Client: The target is an acyl-CoA thioester hydrolase from Alphaproteobacteria, and the binder is an antibody Fv, with H: marking its heavy chain and L: its light chain.
Target sequence: MARSDFKFHVTKRVRYAEIDAQRVVFNSRYLEYFDIGITEYWRAAGVYDRWPDHSSPEFHVARAEVDYKVPILLDEEIDICVRASRVGKSSMTFLFELHGAGKDDLRASGQLINVHVAEAQGAPAPVPDEFLFLFEAFEARALRA
Starting design, numbered sequentially along each chain: VH: QVQLQESGAELVRPGASVKLSCKASGYTFTYFPMNWVKQRPGQGLEWIGNIFPNSGYTNYNQKFKDKATLTVDKSSNTAYIQLSSPTSEDSAVYYCTRVFGPKPYWGQGTTLTVSA VL: DIQLTQSPALMSASPGEKVTMTCSASSSITSVYWYQQKPRSSPKPWIYLTSSLFSGVPARFSGSGSGTSYSLTISSMEAEDAATYYCQQLVSAPYTFGGGTKLELK

Modelled complex:
Amino acid sequence: MARSDFKFHVTKRVRYAEIDAQRVVFNSRYLEYFDIGITEYWRAAGVYDRWPDHSSPEFHVARAEVDYKVPILLDEEIDICVRASRVGKSSMTFLFELHGAGKDDLRASGQLINVHVAEAQGAPAPVPDEFLFLFEAFEARALRA
Amino acid sequence: QVQLQESGAELVRPGASVKLSCKASGYTFTYFPMNWVKQRPGQGLEWIGNIFPNSGYTNYNQKFKDKATLTVDKSSNTAYIQLSSPTSEDSAVYYCTRVFGPKPYWGQGTTLTVSA
Amino acid sequence: DIQLTQSPALMSASPGEKVTMTCSASSSITSVYWYQQKPRSSPKPWIYLTSSLFSGVPARFSGSGSGTSYSLTISSMEAEDAATYYCQQLVSAPYTFGGGTKLELK
Repeated sequence: MARSDFKFHVTKRVRYAEIDAQRVVFNSRYLEYFDIGITEYWRAAGVYDRWPDHSSPEFHVARAEVDYKVPILLDEEIDICVRASRVGKSSMTFLFELHGAGKDDLRASGQLINVHVAEAQGAPAPVPDEFLFLFEAFEARALRA
Repeated sequence: QVQLQESGAELVRPGASVKLSCKASGYTFTYFPMNWVKQRPGQGLEWIGNIFPNSGYTNYNQKFKDKATLTVDKSSNTAYIQLSSPTSEDSAVYYCTRVFGPKPYWGQGTTLTVSA
Repeated sequence: DIQLTQSPALMSASPGEKVTMTCSASSSITSVYWYQQKPRSSPKPWIYLTSSLFSGVPARFSGSGSGTSYSLTISSMEAEDAATYYCQQLVSAPYTFGGGTKLELK
């Protein structure tokens, strides 16, 4: 897996509040960075246009994974690289890499496994085709196995 | 009723940049990516690329990366393809198409002729 | 790039005949789409996801296949079915088309 596998990223600057006592980004902040990345990724793919007013298909995170490679420091700009990688019956997997901005400079990698529910607090339901289509068109490949 | 109305036939000289248009109606333009397809006489169909109207994000067939530029104007619900430095190999019919699921739509095609 | 090879390039059929044409992929794919094109017209969506007919397509048409081998079948040829048929994959960009099968009325 390499930075070149990602078509999309969001650049952000690391702020004082994100730093721990060791002067590096605190480990839990990486999940917040993934959330920032996936939000803007969904926006770029057109999700919020297609489903305005928070009406998009509902997903809950079932699993989050982060591999910490190289510390990230205060005031650095980082690229949060995001892509959809695989769709199961009711789940979508999003992959992430964090790099120094504009560089192939891997600081962390990870994934989120999101499960679709048809109603709030409901059981898992198949990923809607209209939702999947946006990401398949964005990634320019099929995502179902 | 969904319609994709393409611009009229074009005759251009080699090297004269050309921009073809595709006006969408009958649906919300920003909901679906727009695709472009080339068809040369006696040859099959070639996918050129797509564009997301909401963000301007594009995917290109590598073959057309240095030839075609896809853009949109959201205020007029119009997609564009611009062809740089046209040659006789660019003479073709160009289609815009909204390709997805049970209701894909194709424009009528724009014939481009690049003369000597 | 995934190449699609259609066979035969040209075929003829009499009214009432069963017609089968094929689309072969250079690597395994999950589905194909089929288009019908008549002279001076844009391609018309015909079959999606290998086997599902678009609205307005006659029931005599069917599609099947998996992996690298796909087919379009007309159970009983009619004059209006004379056209060129293209397959397309939407599995991985570039979204390639087959070279086409021209079907003529005998």
All structures and outcomes discussed here are computed from models of the interface; none has been measured.

Client: The first design is H:S55F/H:F100T, with one substitution in the second heavy CDR and one in the third. How does it fare?

Consultant: It is expected to reduce affinity sharply, so the starting sequence remains the working design. There, H:Ser55 hydrogen-bonds through its side chain to the backbone of target Ala44 and rests against that residue, while H:Phe100 packs against target Phe133. The model places neither replacement reliably. Phe55 is bulky and cannot hydrogen-bond through its side chain, and Thr100 has no ring, so both changes probably hurt, but the pair cannot be divided.

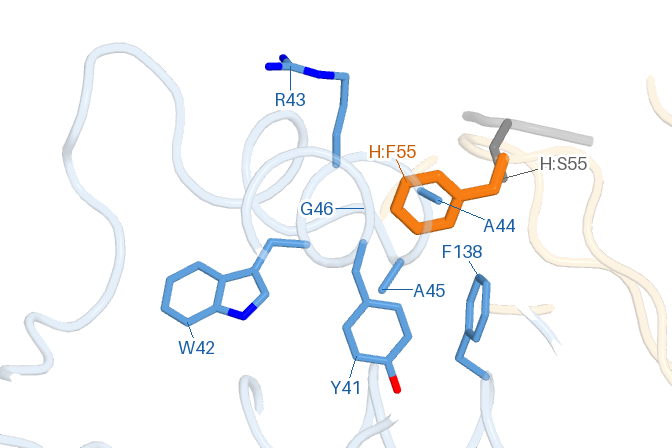
H:S55F, with the old side chain in gray, the new one in orange and target residues, including Arg43, Ala44 and Phe138, in blue. Dashes in these pictures mark polar contacts in a single prediction; the description keeps to bonds found in a majority of the models.

Client: What about H:N54R/L:Y95F, which pairs the second heavy CDR with the third light CDR?

Consultant: Predicted affinity falls steeply, and the working design stands. H:Asn54 hydrogen-bonds through its side chain to the backbone of target Arg43 and Ala44 and also touches Asp49; L:Tyr95 lies against Ala140. Neither new residue gets a trustworthy position. A long, positively charged Arg beside the target's own Arg43 is a plausible problem, though this design alone cannot clear Phe95 of blame.

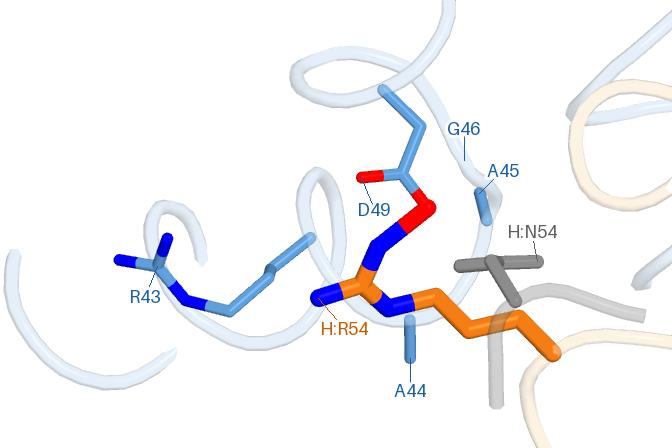
H:N54R beside target residues Arg43, Ala44 and Asp49.

Client: Next is H:Y57E alone, in the second heavy CDR.

Consultant: The calculation strongly disfavors it, and the substitution is dropped. H:Tyr57 packs against target Lys7 and Phe138. Glu carries a charge that could in principle suit Lys7, but it has no aromatic ring to offer Phe138, and that loss may matter more. The model gives no dependable placement for Glu57.

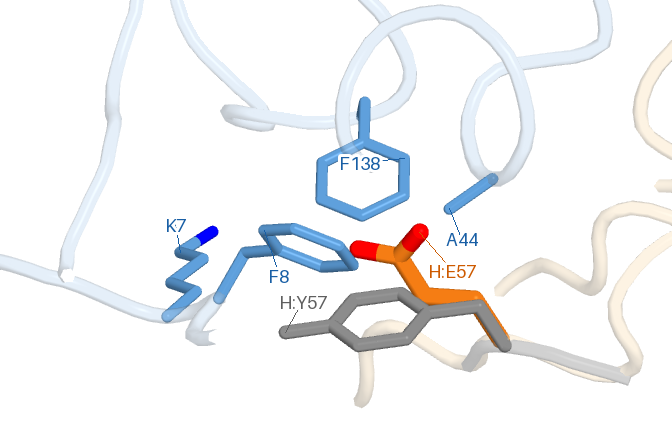
H:Y57E beside target residues Lys7, Phe8 and Phe138.

Client: And H:F52Y/H:Y57H, both in that same loop?

Consultant: This is expected to be a much weaker binder, so nothing changes in the working design. H:Phe52 sits among target Ala45, Ala137 and Phe138, next to the contacts H:Tyr57 makes with Lys7 and Phe138. The pose is unreliable for both new side chains. Tyr52 brings a polar hydroxyl to a largely nonpolar patch, and His57 is smaller and more polar than Tyr. Either could be responsible.

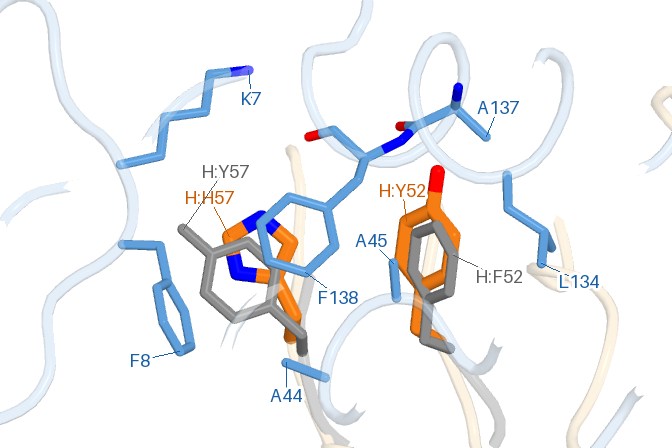
H:F52Y and H:Y57H beside target residues Lys7, Ala45, Ala137 and Phe138.

Client: Now H:T30R, in the first heavy CDR, near the target's Asp49.

Consultant: The modelled interface deteriorates badly, and Thr30 stays. H:Thr30 makes only marginal contact with Asp49 in the working design. Arg might look attractive next to an acidic residue, yet the model finds no convincing position for it. The contacts do not explain the size of the loss; they show only that opposite charge is not enough here.

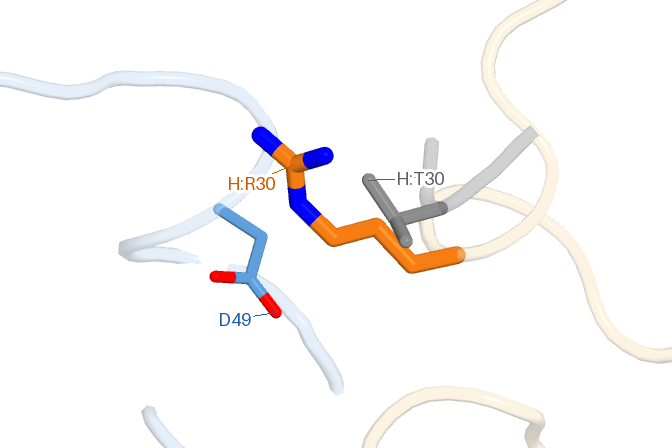
H:T30R beside target residue Asp49.

Client: How does H:S55M do, taken by itself?

Consultant: Predicted affinity drops heavily, and Ser55 is kept. This tests the position alone: Ser55 provides a side-chain hydrogen bond to the backbone of target Ala44, with close packing on the same residue. Met is larger and cannot supply that bond, which probably accounts for at least part of the loss. Its modelled placement is not reliable.

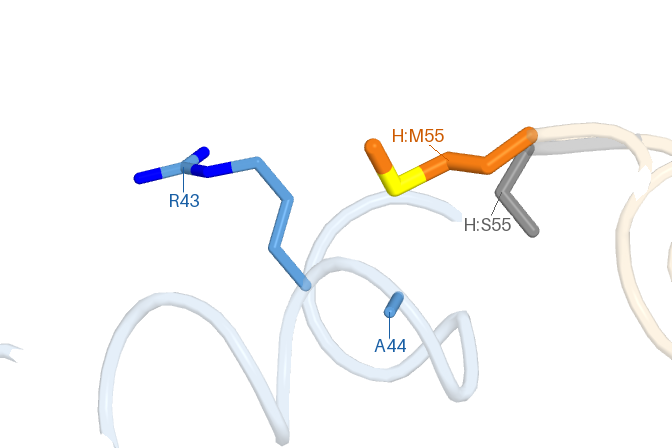
H:S55M beside target residues Arg43 and Ala44.

Client: Then H:Y31W/H:F100Y, joining the first and third heavy CDRs.

Consultant: It is expected to enhance affinity, and both substitutions enter the working design. H:Tyr31 packs on target Asp49 and Arg50; Trp31 keeps the contact with Arg50 and hydrogen-bonds through its side chain to the backbone of Asp49. H:Phe100 touches Phe133, and Tyr100 touches both Phe133 and Glu130. Side chains that are aromatic yet partly polar seem to suit this mixed surface, but the gain belongs to the pair.

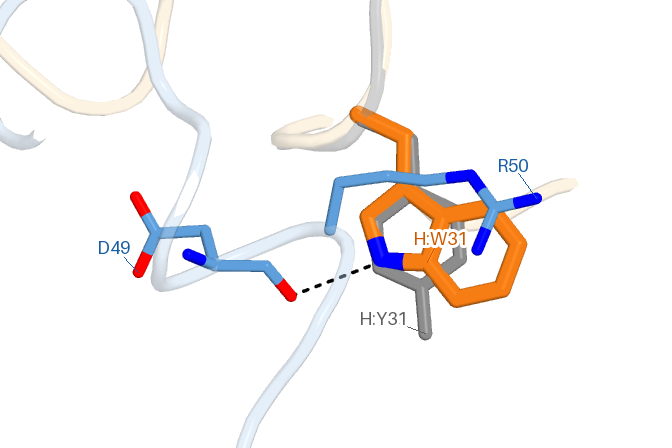
H:Y31W beside target residues Asp49 and Arg50.

Client: With those in place, what does H:Y57T do?

Consultant: The calculation disfavors it by a wide margin, and Tyr57 remains. In the current model Tyr57 packs on target Phe138. Thr is far smaller and has no ring, so it probably cannot cover that surface. No firm pose emerges for it.

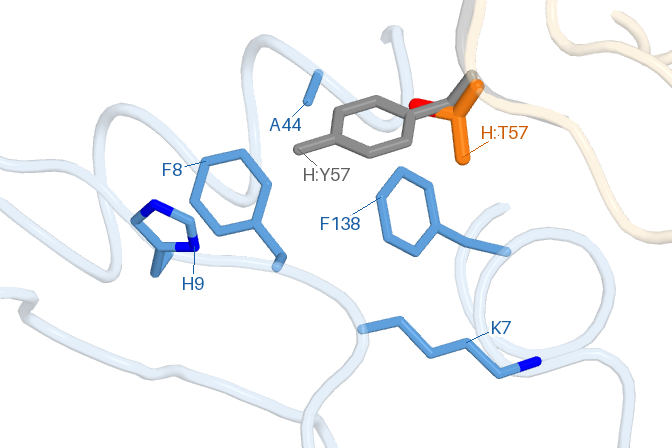
H:Y57T beside target residues Lys7, Phe8 and Phe138.

Client: Consider H:T30A/L:V91S, one substitution on each chain.

Consultant: A much weaker binder is expected, and the working design is unchanged. H:Thr30 only grazes target Asp49, and Ala30 makes no lasting contact. L:Ser91 retains the backbone-to-backbone hydrogen bond that L:Val91 forms with target Ala142. Such small visible changes do not explain so large a loss, and the two substitutions cannot be separated.

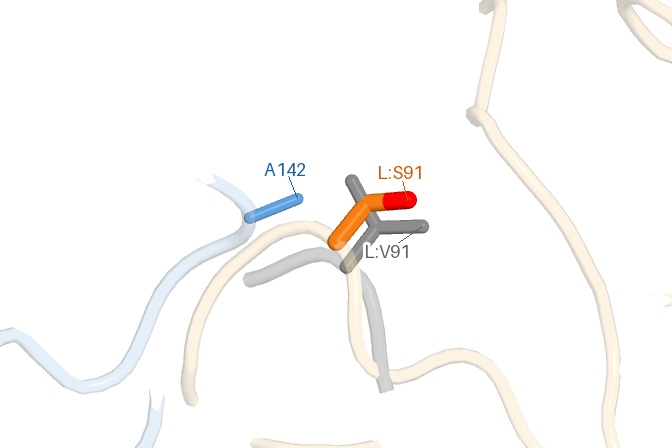
L:V91S beside target residue Ala142.

Client: What of H:Y100W/L:Y95F, in the two third CDRs?

Consultant: The modelled interface stays about level, so the working design is not replaced. H:Tyr100 packs on target Glu130 and Phe133, whereas Trp100 holds no steady contact with the target. L:Phe95 still lies against Ala140, as Tyr95 does. A larger ring at position 100 evidently does not guarantee better packing, but a level result could hide opposing effects.

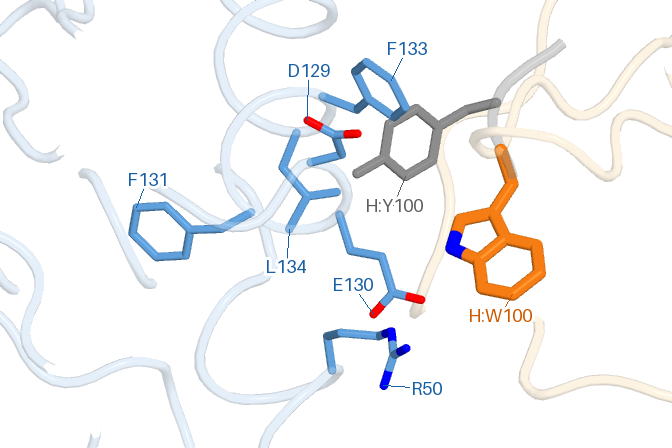
H:Y100W beside target residues Arg50, Glu130 and Phe133.

Client: And L:Y95F without the change at position 100?

Consultant: The calculation favors it, and Phe95 joins the working design. The residue still packs on target Ala140, and H:Pro33 now also touches Ala137. Losing a hydroxyl beside nonpolar Ala140 may help. Set against the previous design, this result suggests that Trp100 is a poorer choice than Tyr100 when Phe95 is present.

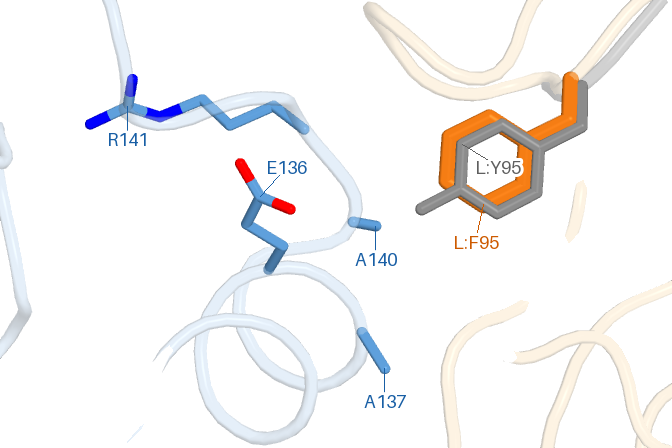
L:Y95F beside target residues Ala137, Ala140 and Arg141.

Client: Now H:Y100V/L:F95L, which puts aliphatic residues at both positions.

Consultant: Predicted affinity falls a long way, and both aromatics stay. H:Tyr100 packs on target Phe133 and L:Phe95 on Ala140; neither Val100 nor Leu95 keeps a stable contact. The likely reason is the loss of broad aromatic surface, though the shares of the two substitutions are unknown.

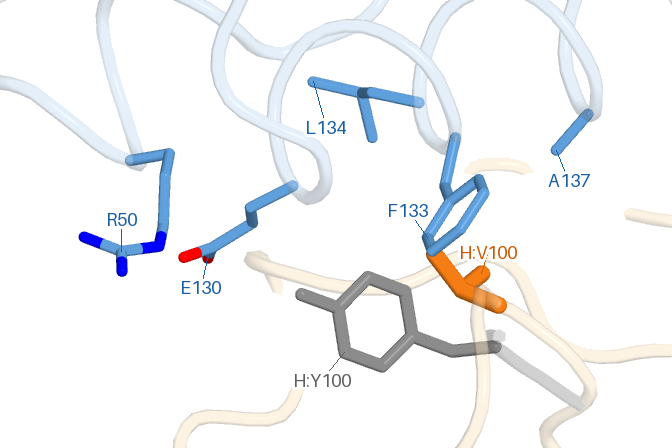
H:Y100V beside target residues Glu130, Phe133 and Ala137.

Client: Does L:L90W/L:F95L, within the third light CDR, behave differently?

Consultant: No, it too is expected to reduce affinity greatly, and it is set aside. L:Leu90 has only slight contact with target Ala142, while Trp90 gains packing on Phe133. Against that, Leu95 loses the steady contact Phe95 has with Ala140, and H:Pro33 loses its contact with Ala137. The new packing apparently does not compensate, though Trp90 may also do harm of its own.

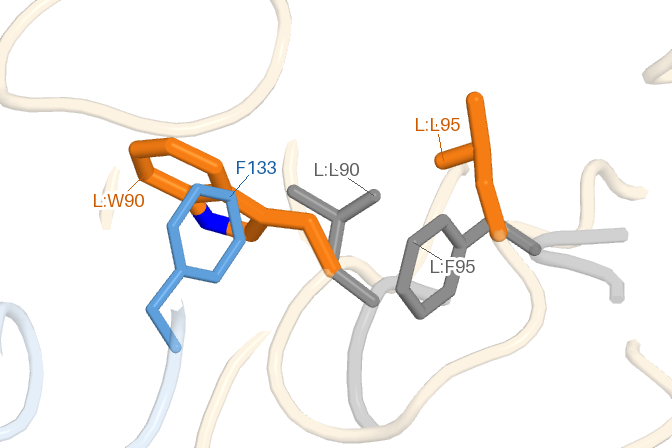
L:L90W and L:F95L near target residue Phe133.

Client: Next, H:P33I/H:F52V, across the first two heavy CDRs.

Consultant: The modelled interface worsens severely, and neither substitution is kept. H:Pro33 touches target Ala137, and H:Phe52 packs on Ala45, Ala137 and Phe138. Both replacements lack a dependable pose. Val52 is smaller and has no ring, so it probably fills the patch less well; the role of Ile33 is unclear.

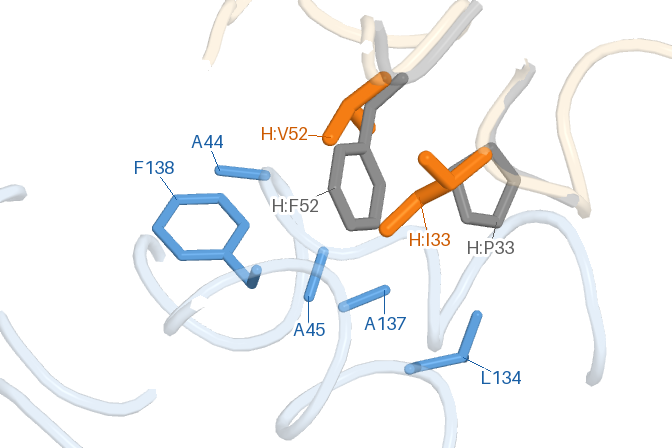
H:P33I and H:F52V beside target residues Ala45, Ala137 and Phe138.

Client: And H:F32Y/H:Y57F, which moves a hydroxyl from one CDR to another?

Consultant: It is expected to be a stronger binder and becomes the working design. H:Phe32 packs on target Arg50; Tyr32 instead hydrogen-bonds to Glu130 and packs on it. H:Tyr57 gives up a side-chain hydrogen bond to the backbone of Lys7, but Phe57 still packs on Lys7 and Phe138. Nearby, H:Thr30 now hydrogen-bonds to Asp49. The new polar contacts may outweigh the lost one, with credit shared by the pair.

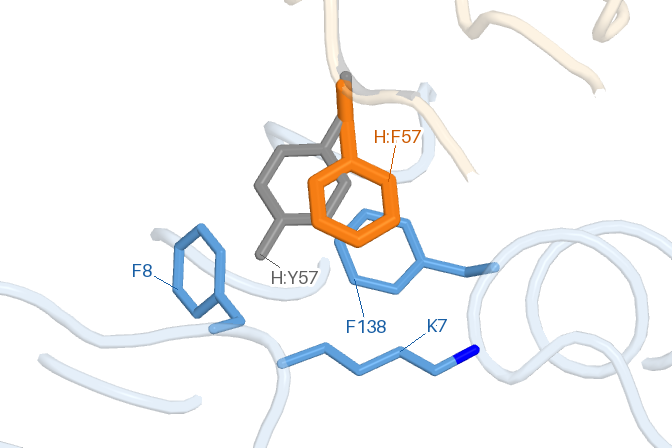
H:Y57F beside target residues Lys7, Phe8 and Phe138.

Client: What happens with H:N50R/H:F57R, two arginines in the second heavy CDR?

Consultant: Predicted affinity plunges, and the working design holds. H:Asn50 hydrogen-bonds through its side chain to the backbone of target Ala137, while H:Phe57 packs on Lys7 and Phe138. Neither Arg is placed with confidence. Arg57 would put positive charge near Lys7 and remove a ring, a plausible cause, but Arg50 may contribute as well.

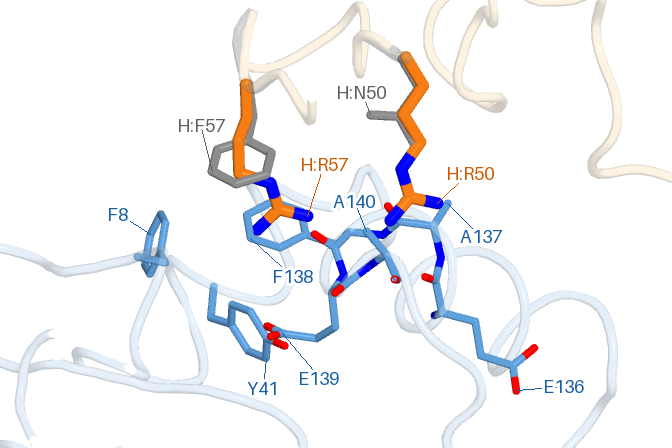
H:N50R and H:F57R beside target residues Ala137, Phe138 and Ala140.

Client: Which design comes out best overall?

Consultant: The one carrying H:Y31W, H:F32Y, H:Y57F, H:F100Y and L:Y95F, which is predicted to bind far more strongly than the starting design.
Final design: VH: QVQLQESGAELVRPGASVKLSCKASGYTFTWYPMNWVKQRPGQGLEWIGNIFPNSGFTNYNQKFKDKATLTVDKSSNTAYIQLSSPTSEDSAVYYCTRVYGPKPYWGQGTTLTVSA VL: DIQLTQSPALMSASPGEKVTMTCSASSSITSVYWYQQKPRSSPKPWIYLTSSLFSGVPARFSGSGSGTSYSLTISSMEAEDAATYYCQQLVSAPFTFGGGTKLELK

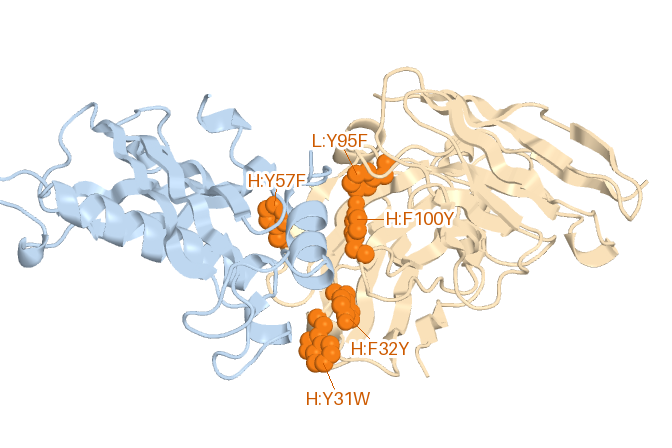
The whole final complex, with the target in pale blue, the binder in pale orange and the side chains that differ from the start as orange spheres.

Client: What, then, does this target want from a binder?

Consultant: The predictions favor a heavy chain that combines aromatic packing with precise polar contacts. At H:57, keep a flat aromatic: Tyr and Phe both serve against Lys7 and Phe138, while Glu and Thr fail alone and His and Arg fail in pairs. H:52 appears to want Phe against Ala45, Ala137 and Phe138, although Tyr and Val were tried only alongside other changes.

At H:55, keep a small side chain that can hydrogen-bond to the Ala44 backbone; Met fails there by itself. Asn at H:54 and H:50 makes similar bonds to the target's backbone, and Arg is best avoided at both, with some doubt because each was tested in a pair. Keep Thr at H:30, where Arg fails alone.

Trp31, Tyr32 and Tyr100 bring rings that also suit polar neighbors, though each arrived with a partner. On the light chain, Phe95 is favored against Ala140, and Leu there looks unpromising in both pairs tested. The backbone hydrogen bonds of L:Val91 and L:Ala93 to Ala142 and Ala140 are worth preserving. Above all, the predictions caution against adding bulk or charge where a small polar side chain already fits.